The surface we are looking at is a beta strand with an edge open for pairing, a loop leading into it, and a short helix alongside. It belongs to a PrcB family protease complex subunit from an unclassified Mangrovimonas, and our sequence may be just one domain of that protein. All the structures and binding effects here come from computation, and none has been measured in a laboratory.

Here is the target: MRTHALIILVSIILLGCEPIDNQPDMIEIEPTLIAKDNLYGAGAEGLVEQKMIITEERAWKILLAQMNSVNNVSDNFSETDIDFSQYQVIAIFSEVLPNGGSSLDFNMTANVENIIFRINTLGSDGIATTVMTQPFLIVKIPISNLPIVFQ

And here is the starting design, a minibinder of 94 residues: REESREEREERREEILEKIKELIKEWDGDIEEFQELLQEFAANGIEIEVVIRGEDDELVIIVRVDIDGQIYEFELRSDDPDNNKKPIFEIYLLN

In silico complex, binder last:
Amino acid sequence: MRTHALIILVSIILLGCEPIDNQPDMIEIEPTLIAKDNLYGAGAEGLVEQKMIITEERAWKILLAQMNSVNNVSDNFSETDIDFSQYQVIAIFSEVLPNGGSSLDFNMTANVENIIFRINTLGSDGIATTVMTQPFLIVKIPISNLPIVFQ
Amino acid sequence: REESREEREERREEILEKIKELIKEWDGDIEEFQELLQEFAANGIEIEVVIRGEDDELVIIVRVDIDGQIYEFELRSDDPDNNKKPIFEIYLLN
């Protein structure tokens, strides 16, 4: 049960979400990949392992500045100017790893109750470097009243 | 392996008090929010964060897992003249 998201549940109610008394059905919410990469500052960017949902431009610009504090990593993003009147951003940062070759992948499904965001770490197969890396994944999705549940 | 229930409860209370102290030291400036998270991580606290805007405020929801018990904090960061200290509520969600 996901009642832990009091703020999220209240926001859904306050935004006038209609009662859903039909059968639970899958709905389509299309994610757009912004970035799937690694940070190479060995933690100097100051981003600990975390999962973030960002719905506001000021917070997004601060995240970008922090990610770019060691290397210009956002140069490789598909986009950096996000319209937060239509989209929200999901940003996932792993722990710093002792070697390279790891990456994050995701799978997302949605039903009438939740957006389920599944995160997988893909390890290196036969290519491992001794450089410390921090995998990250950034996705945008349309704004929704549905709670996002990470798995 | 043989940590008593009393010892686990004391450690959990110490972690919660550390979190409250760190939040009290934070003046609600969103640009310094990642520094707050770094202090949580330095104390072994796993975090999940939601940051959104509501009117003229930023609402930050932080979820922490302490020995399998999940706590949720709601922090508000807006005009410094109105909110010199963050207001928060703590919920045991378990």

The binder lays its first strand along the target's Lys51 to Thr55, pairing backbone to backbone. Its second helix covers the target's Gly46 to Gln50, and the loop before that helix rests on the target's Arg58 and Ile62. Each new design is made from the best so far, which we call the working design, and is compared with it. Substitutions are always in the binder.

We begin with glutamate 48 to aspartate. The glutamate sits on the pairing strand and lies against the target's Lys51 and Phe150. Predicted affinity is lower, and we keep the starting design. The variant has no reliable docked position, so we cannot inspect its contacts. Aspartate keeps the charge but is a carbon shorter, which suggests that reach matters here, or perhaps glutamate's greater tolerance for a strand.

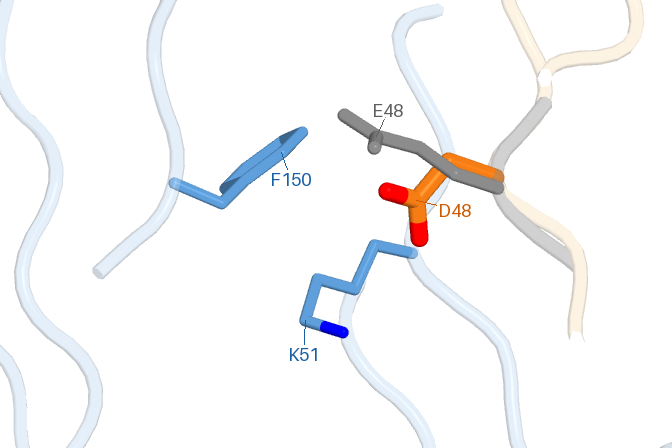
Glutamate 48 to aspartate beside the target's Lys51 and Phe150, with the old side chain gray, the new one orange and target residues blue. Throughout, dashed lines are the polar contacts of just the one model drawn; only those that persist from model to model count as bonds in the text.

Further along that strand, we change arginine 52 to glutamate. The arginine rests against the target's Thr55. This time predicted affinity is far lower, with no dependable model of the complex, and the substitution is dropped. The next residue on the target is Glu56, so a plausible reading is that a negative charge is unwelcome beside it.

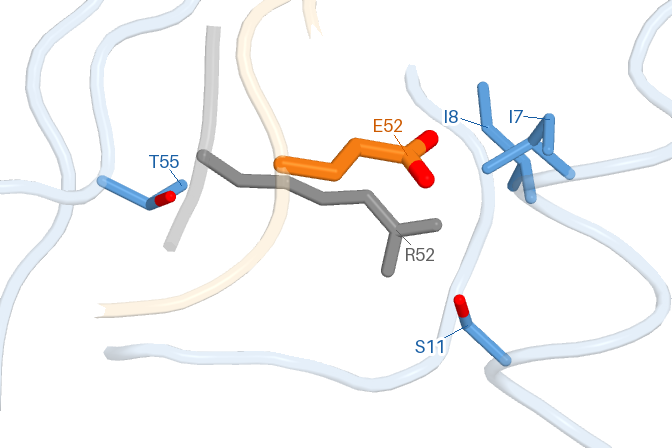
Arginine 52 to glutamate, overlaid on the earlier pose, with the target's Thr55, Ile7, Ile8 and Ser11.

Now take valine 49 to alanine, in the middle of the pairing strand, where the backbone hydrogen-bonds to the target's Lys51 and Ile53. Predicted affinity is higher, and this becomes the working design. Alanine keeps those bonds, the binder shifts, and its Ile51 comes to lie against the target's Met52. The smaller side chain probably lets the strand settle closer.

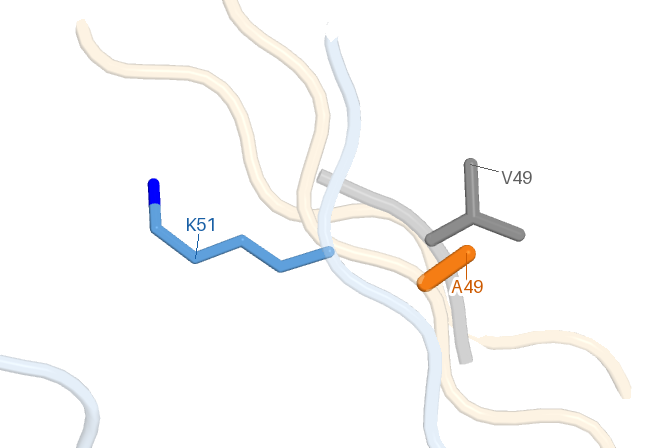
Valine 49 to alanine, with the target's Lys51.

The next design combines glutamine 38 to leucine with glutamate 74 to asparagine. Gln38, on the second helix, hydrogen-bonds to the backbone of the target's Gly46 and touches Gly46 and Val48. Glu74, on the third strand, has no lasting contact with the target. Together they give far lower predicted affinity and no trustworthy pose, so neither is kept. Leucine cannot make that hydrogen bond, but we cannot divide the blame between the two substitutions.

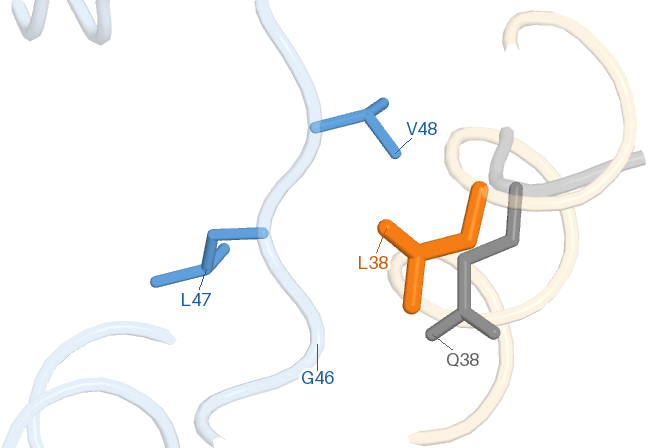
Glutamine 38 to leucine, overlaid on the earlier pose, with the target's Gly46, Leu47 and Val48.

What about arginine 63 to lysine? This arginine is on the second strand and makes no consistent contact with the target. Predicted affinity is essentially unchanged, and the working design stands. Lysine also stays out of the interface, and presumably one long, positive side chain serves as well as another.

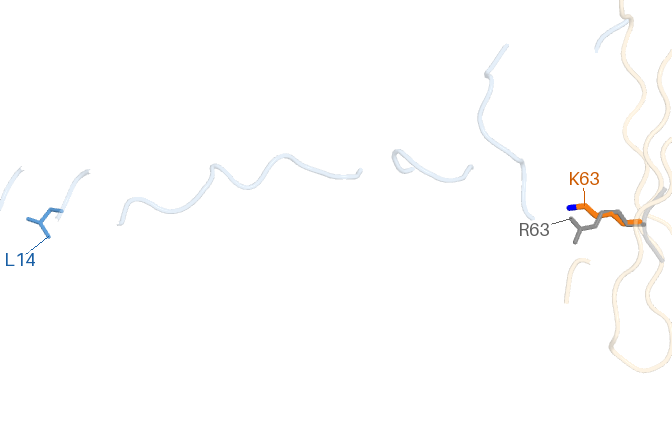
Arginine 63 to lysine, with the target's Leu14.

At the end of the pairing strand we try glycine 53 to alanine. The glycine only grazes the target's Thr55 and Glu56. The design comes out far lower in predicted affinity, so glycine stays. Alanine still brushes Thr55, but the binder moves. Its Ile47 loses both the contact with the target's Gln50 and a backbone bond to Lys51, and its Glu46 approaches the like charge of the target's Glu49. Glycine may allow a backbone shape, or a close fit, on which the whole pairing depends.

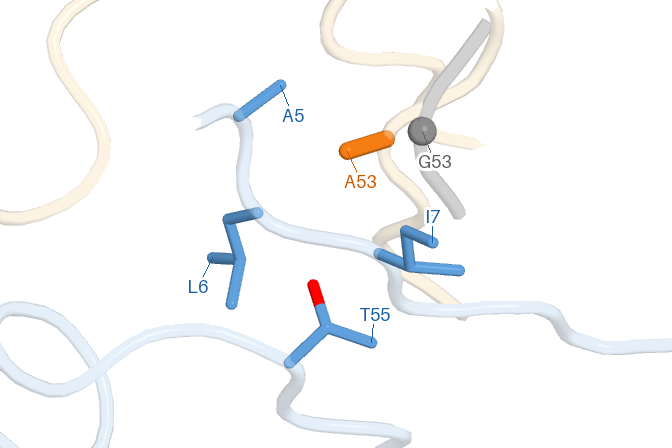
Glycine 53 to alanine, with the earlier binder overlaid on the new pose, near the target's Thr55, Ala5, Leu6 and Ile7.

Next come isoleucine 61 to threonine and isoleucine 87 to leucine, on the second and fourth strands. Neither isoleucine is in regular contact with the target. Predicted affinity is much lower, the complex cannot be placed with confidence, and both are set aside. Interface contacts do not explain this, though either substitution might disturb the binder's own packing.

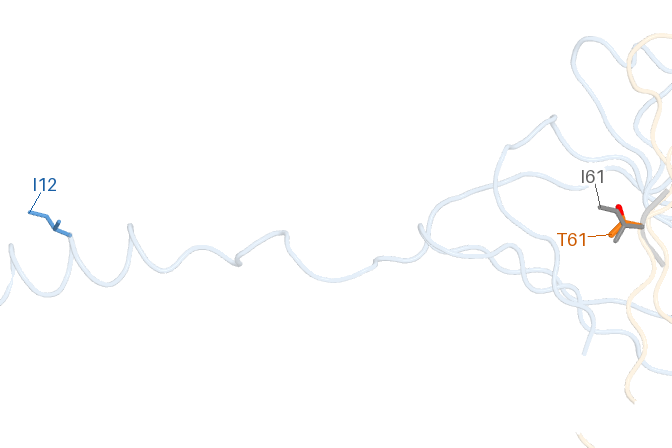
Isoleucine 61 to threonine, with the target's Ile12.

We return to the helix for glutamine 38 to aspartate, on its own. Recall that the glutamine bonds to the backbone of the target's Gly46 and lies on Val48. The result is far lower predicted affinity with no reliable pose, and we keep the glutamine. Its amide can donate a hydrogen bond to a backbone carbonyl, which neither aspartate nor the earlier leucine can do. That missing donor is a likely cause.

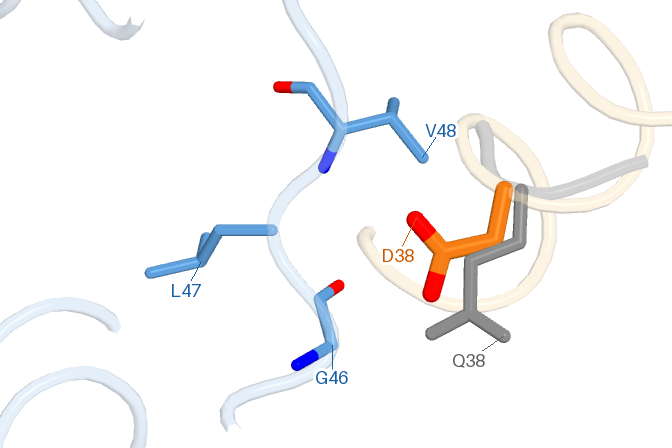
Glutamine 38 to aspartate, overlaid on the earlier pose, with the target's Gly46, Leu47 and Val48.

Now consider glutamate 74 to tyrosine, at the third-strand position that has no steady partner on the target. Predicted affinity is far lower, and we leave this design behind. No convincing pose emerges, and there is no lost side-chain contact to account for it. It does warn us against blaming the earlier paired design on its leucine alone.

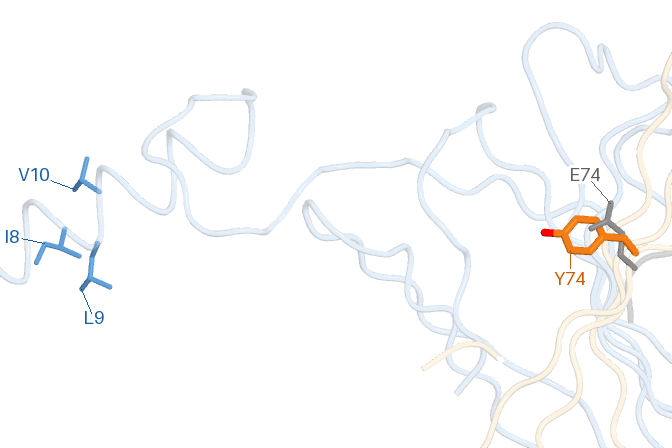
Glutamate 74 to tyrosine, with the target's Ile8, Leu9 and Val10.

Another design pairs isoleucine 30 to leucine with arginine 76 to phenylalanine. In the starting model, Ile30 reaches from its loop to the target's Arg58 and Ile62, while Arg76, on the third strand, has no steady contact. Here predicted affinity is lower, and neither is carried forward. Leucine touches Ala59 and Ile62 instead, and the phenylalanine finds no partner. As the binder shifts, its Gly53 gains a backbone bond to the target's Thr55, but its Ile47 lets go of Gln50 and Lys51, and its Glu48 leaves Lys51. The losses seem to outweigh the gain, whichever substitution causes them.

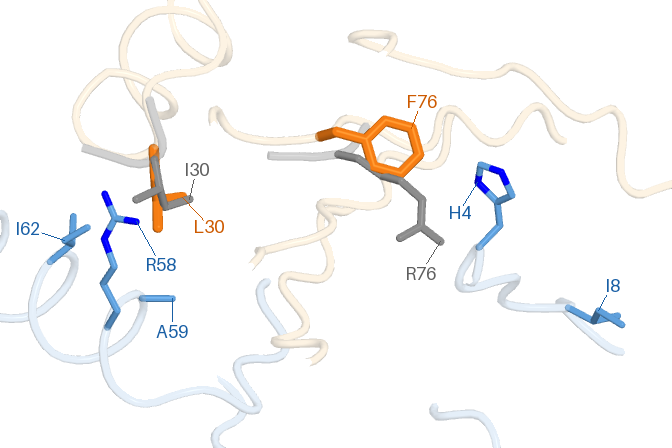
Isoleucine 30 to leucine and arginine 76 to phenylalanine, with the target's Arg58, Ala59, Ile62, His4 and Ile8.

Back on the second helix, we change glutamine 34 to valine. This glutamine fits against the target's Leu47 and Gln66 and hydrogen-bonds to Gln50. Valine gives much lower predicted affinity and no well-defined complex, so it is discarded. It is short, has no polar group and suits helices less well, so it probably gives up both the reach and the bond.

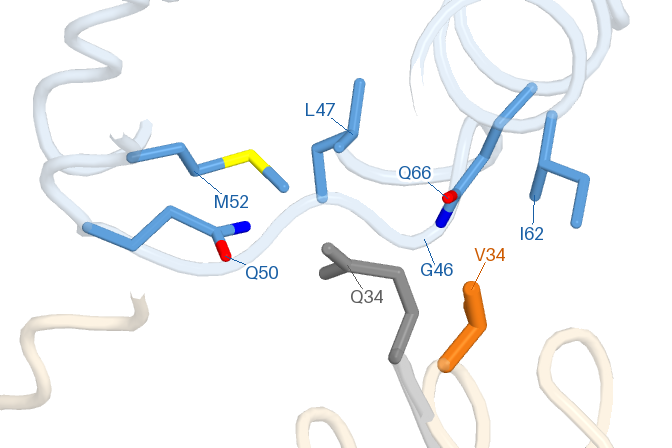
Glutamine 34 to valine among the target's Gly46, Leu47, Gln50, Met52, Ile62 and Gln66.

Then comes glutamate 74 to leucine, again replacing a residue with no persistent target contact. Once more predicted affinity is far lower, without a reliable pose, and glutamate stays. Asparagine, tyrosine and leucine all remove a negative charge. That charge may support the binder's own fold, but the contacts cannot tell us.

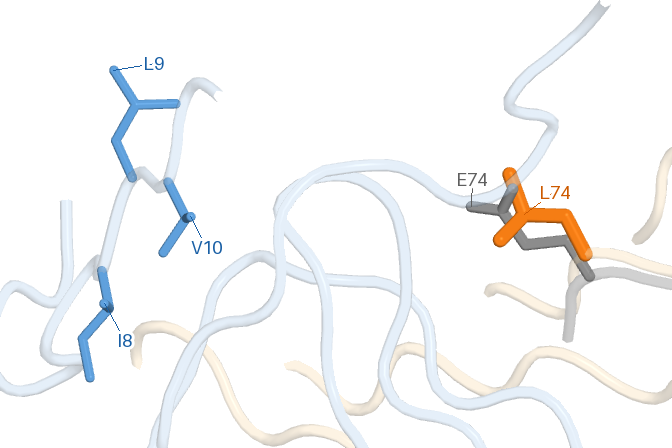
Glutamate 74 to leucine, with the target's Ile8, Leu9 and Val10.

Now we try glutamine 34 to glutamate, in the spot between the target's Leu47, Gln50 and Gln66. Predicted affinity is far lower here too, no pose can be trusted, and the working design is retained. Glutamate has nearly the same shape as glutamine, but it is charged and cannot donate a hydrogen bond. Taken with valine, this suggests that the site wants the neutral amide itself.

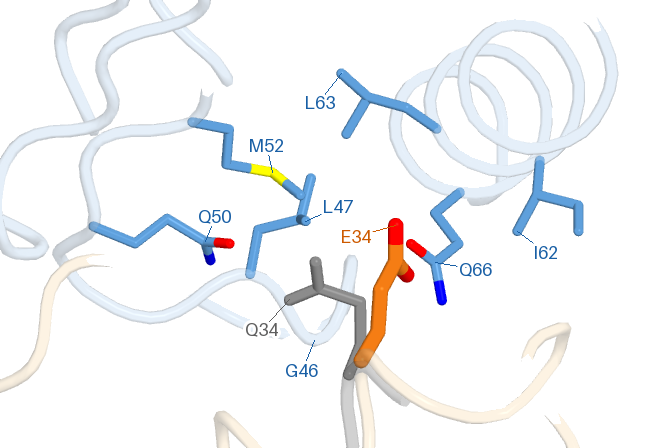
Glutamine 34 to glutamate, overlaid on the earlier pose, with the target's Leu47, Gln50, Gln66 and their neighbors.

Our next pair is leucine 37 to phenylalanine and tyrosine 91 to lysine. Leu37, on the second helix, just brushes the target's Val48 and Gln50, and Tyr91, on the fourth strand, has no steady contact. This design has higher predicted affinity, and both substitutions enter the working design. Phe37 lies against Gln50, while Lys91 stays out of the interface. The binder shifts, so that its Phe33 meets the target's Met52 and the backbone of its Asp56 bonds to the target's Arg58. In exchange, its Ile30 leaves Ile62, its Ile47 leaves Gln50 and Lys51, and its Glu46 nears the target's Glu49. The larger ring may fill space better, but neither substitution is tested alone.

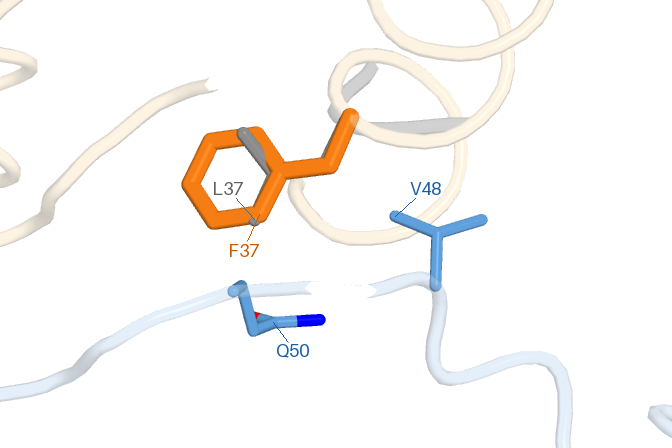
Leucine 37 to phenylalanine, with the target's Val48 and Gln50.

We revisit the pairing strand with arginine 52 to histidine. By now the arginine only skims the target's Thr55 and Glu56. Predicted affinity is higher, and histidine joins the working design. It touches those residues just as lightly, so the visible changes lie elsewhere. The binder's Ile47 regains Gln50 and its backbone bond to Lys51, and its Glu46 moves away from the target's Glu49, although its Phe33 leaves Met52 and its Glu48 leaves Lys51. Restored strand pairing is a plausible reason. Position 52 apparently needs no strong positive charge, even though a negative one fares badly.

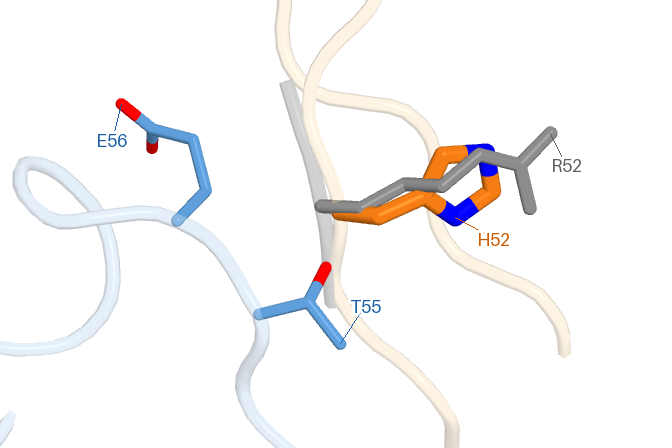
Arginine 52 to histidine, with the target's Thr55 and Glu56.

On the second strand we change leucine 58 to glutamate. In the working design, this leucine lies against the target's Arg58. Predicted affinity is much lower, there is no dependable pose, and leucine is kept. You might expect a salt bridge, but the leucine probably offers nonpolar packing against the arginine's long stem, and an acid here would also be near the target's Glu56.

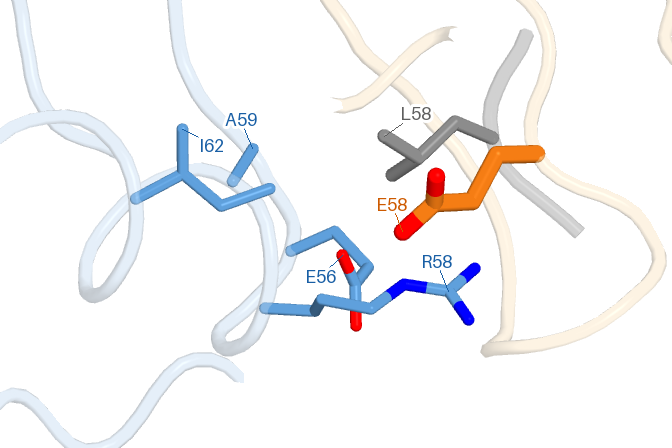
Leucine 58 to glutamate, overlaid on the earlier pose, with the target's Glu56, Arg58, Ala59 and Ile62.

Now take alanine 49 to proline together with aspartate 56 to phenylalanine. Both residues work through their backbones, Ala49 bonding to the target's Lys51 and Ile53, and Asp56, from a loop, to Arg58. The pair gives far lower predicted affinity and no reliable complex, and is not kept. Proline lacks the backbone hydrogen that strand pairing needs, making it the natural suspect, though the phenylalanine may contribute.

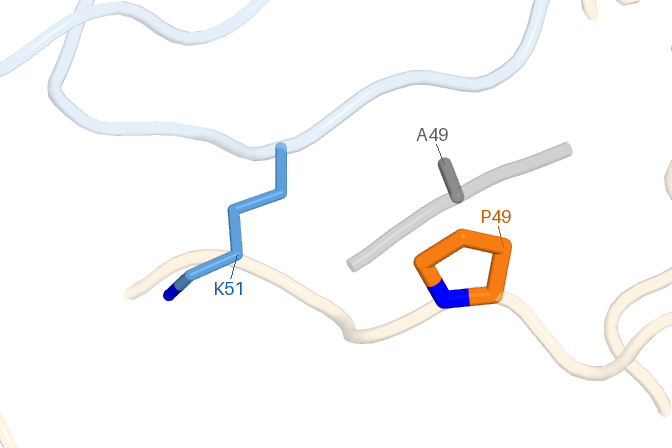
Alanine 49 to proline, overlaid on the earlier pose, with the target's Lys51.

The best design overall therefore carries leucine 37 to phenylalanine, valine 49 to alanine, arginine 52 to histidine and tyrosine 91 to lysine. Its predicted affinity is far higher than that of the starting design, and its interface is modelled with confidence.

Here is its sequence: REESREEREERREEILEKIKELIKEWDGDIEEFQELFQEFAANGIEIEAVIHGEDDELVIIVRVDIDGQIYEFELRSDDPDNNKKPIFEIKLLN

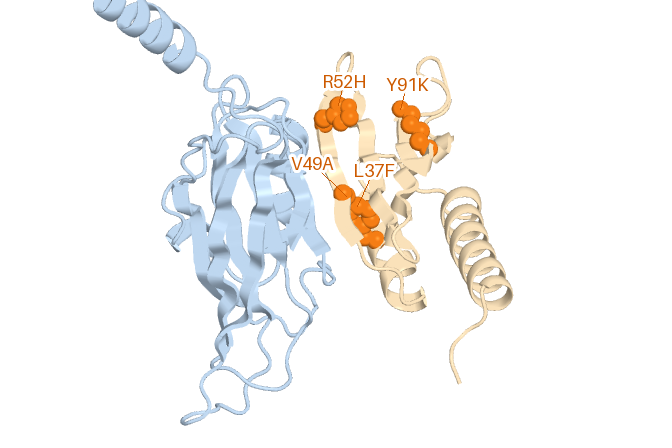
The whole final complex, with the target pale blue, the binder pale orange and the side chains that differ from the start as orange spheres.

So what does this target want? The predictions favor a strand that pairs along its Lys51, Ile53 and Thr55, through the backbones of binder residues 47, 49 and 51. Along that strand they favor a small side chain at 49, histidine at 52 and glycine at 53, with a full-length glutamate at 48 against the target's Phe150. Nonpolar side chains complete the fit, with the binder's Val50 on Ile53 and its Ile51 on Met52 and Ala59.

On the binder's helix, they favor neutral glutamines at 34 and 38, bonding to the target's Gln50 and the backbone of Gly46, with Ala41 resting on Val48. Phenylalanine at 37 is supported only in company with lysine at 91. The target's Arg58 is met by a salt bridge from the binder's Glu31, a backbone bond from Asp56 and nonpolar packing from Leu58.

The predictions argue against acids at binder positions 34, 38, 52 and 58, against valine at 34, and probably against proline in the pairing strand. They also favor leaving Glu74 in place and treating the binder's other strands with care, since a residue with no steady target contact can still matter greatly to predicted affinity.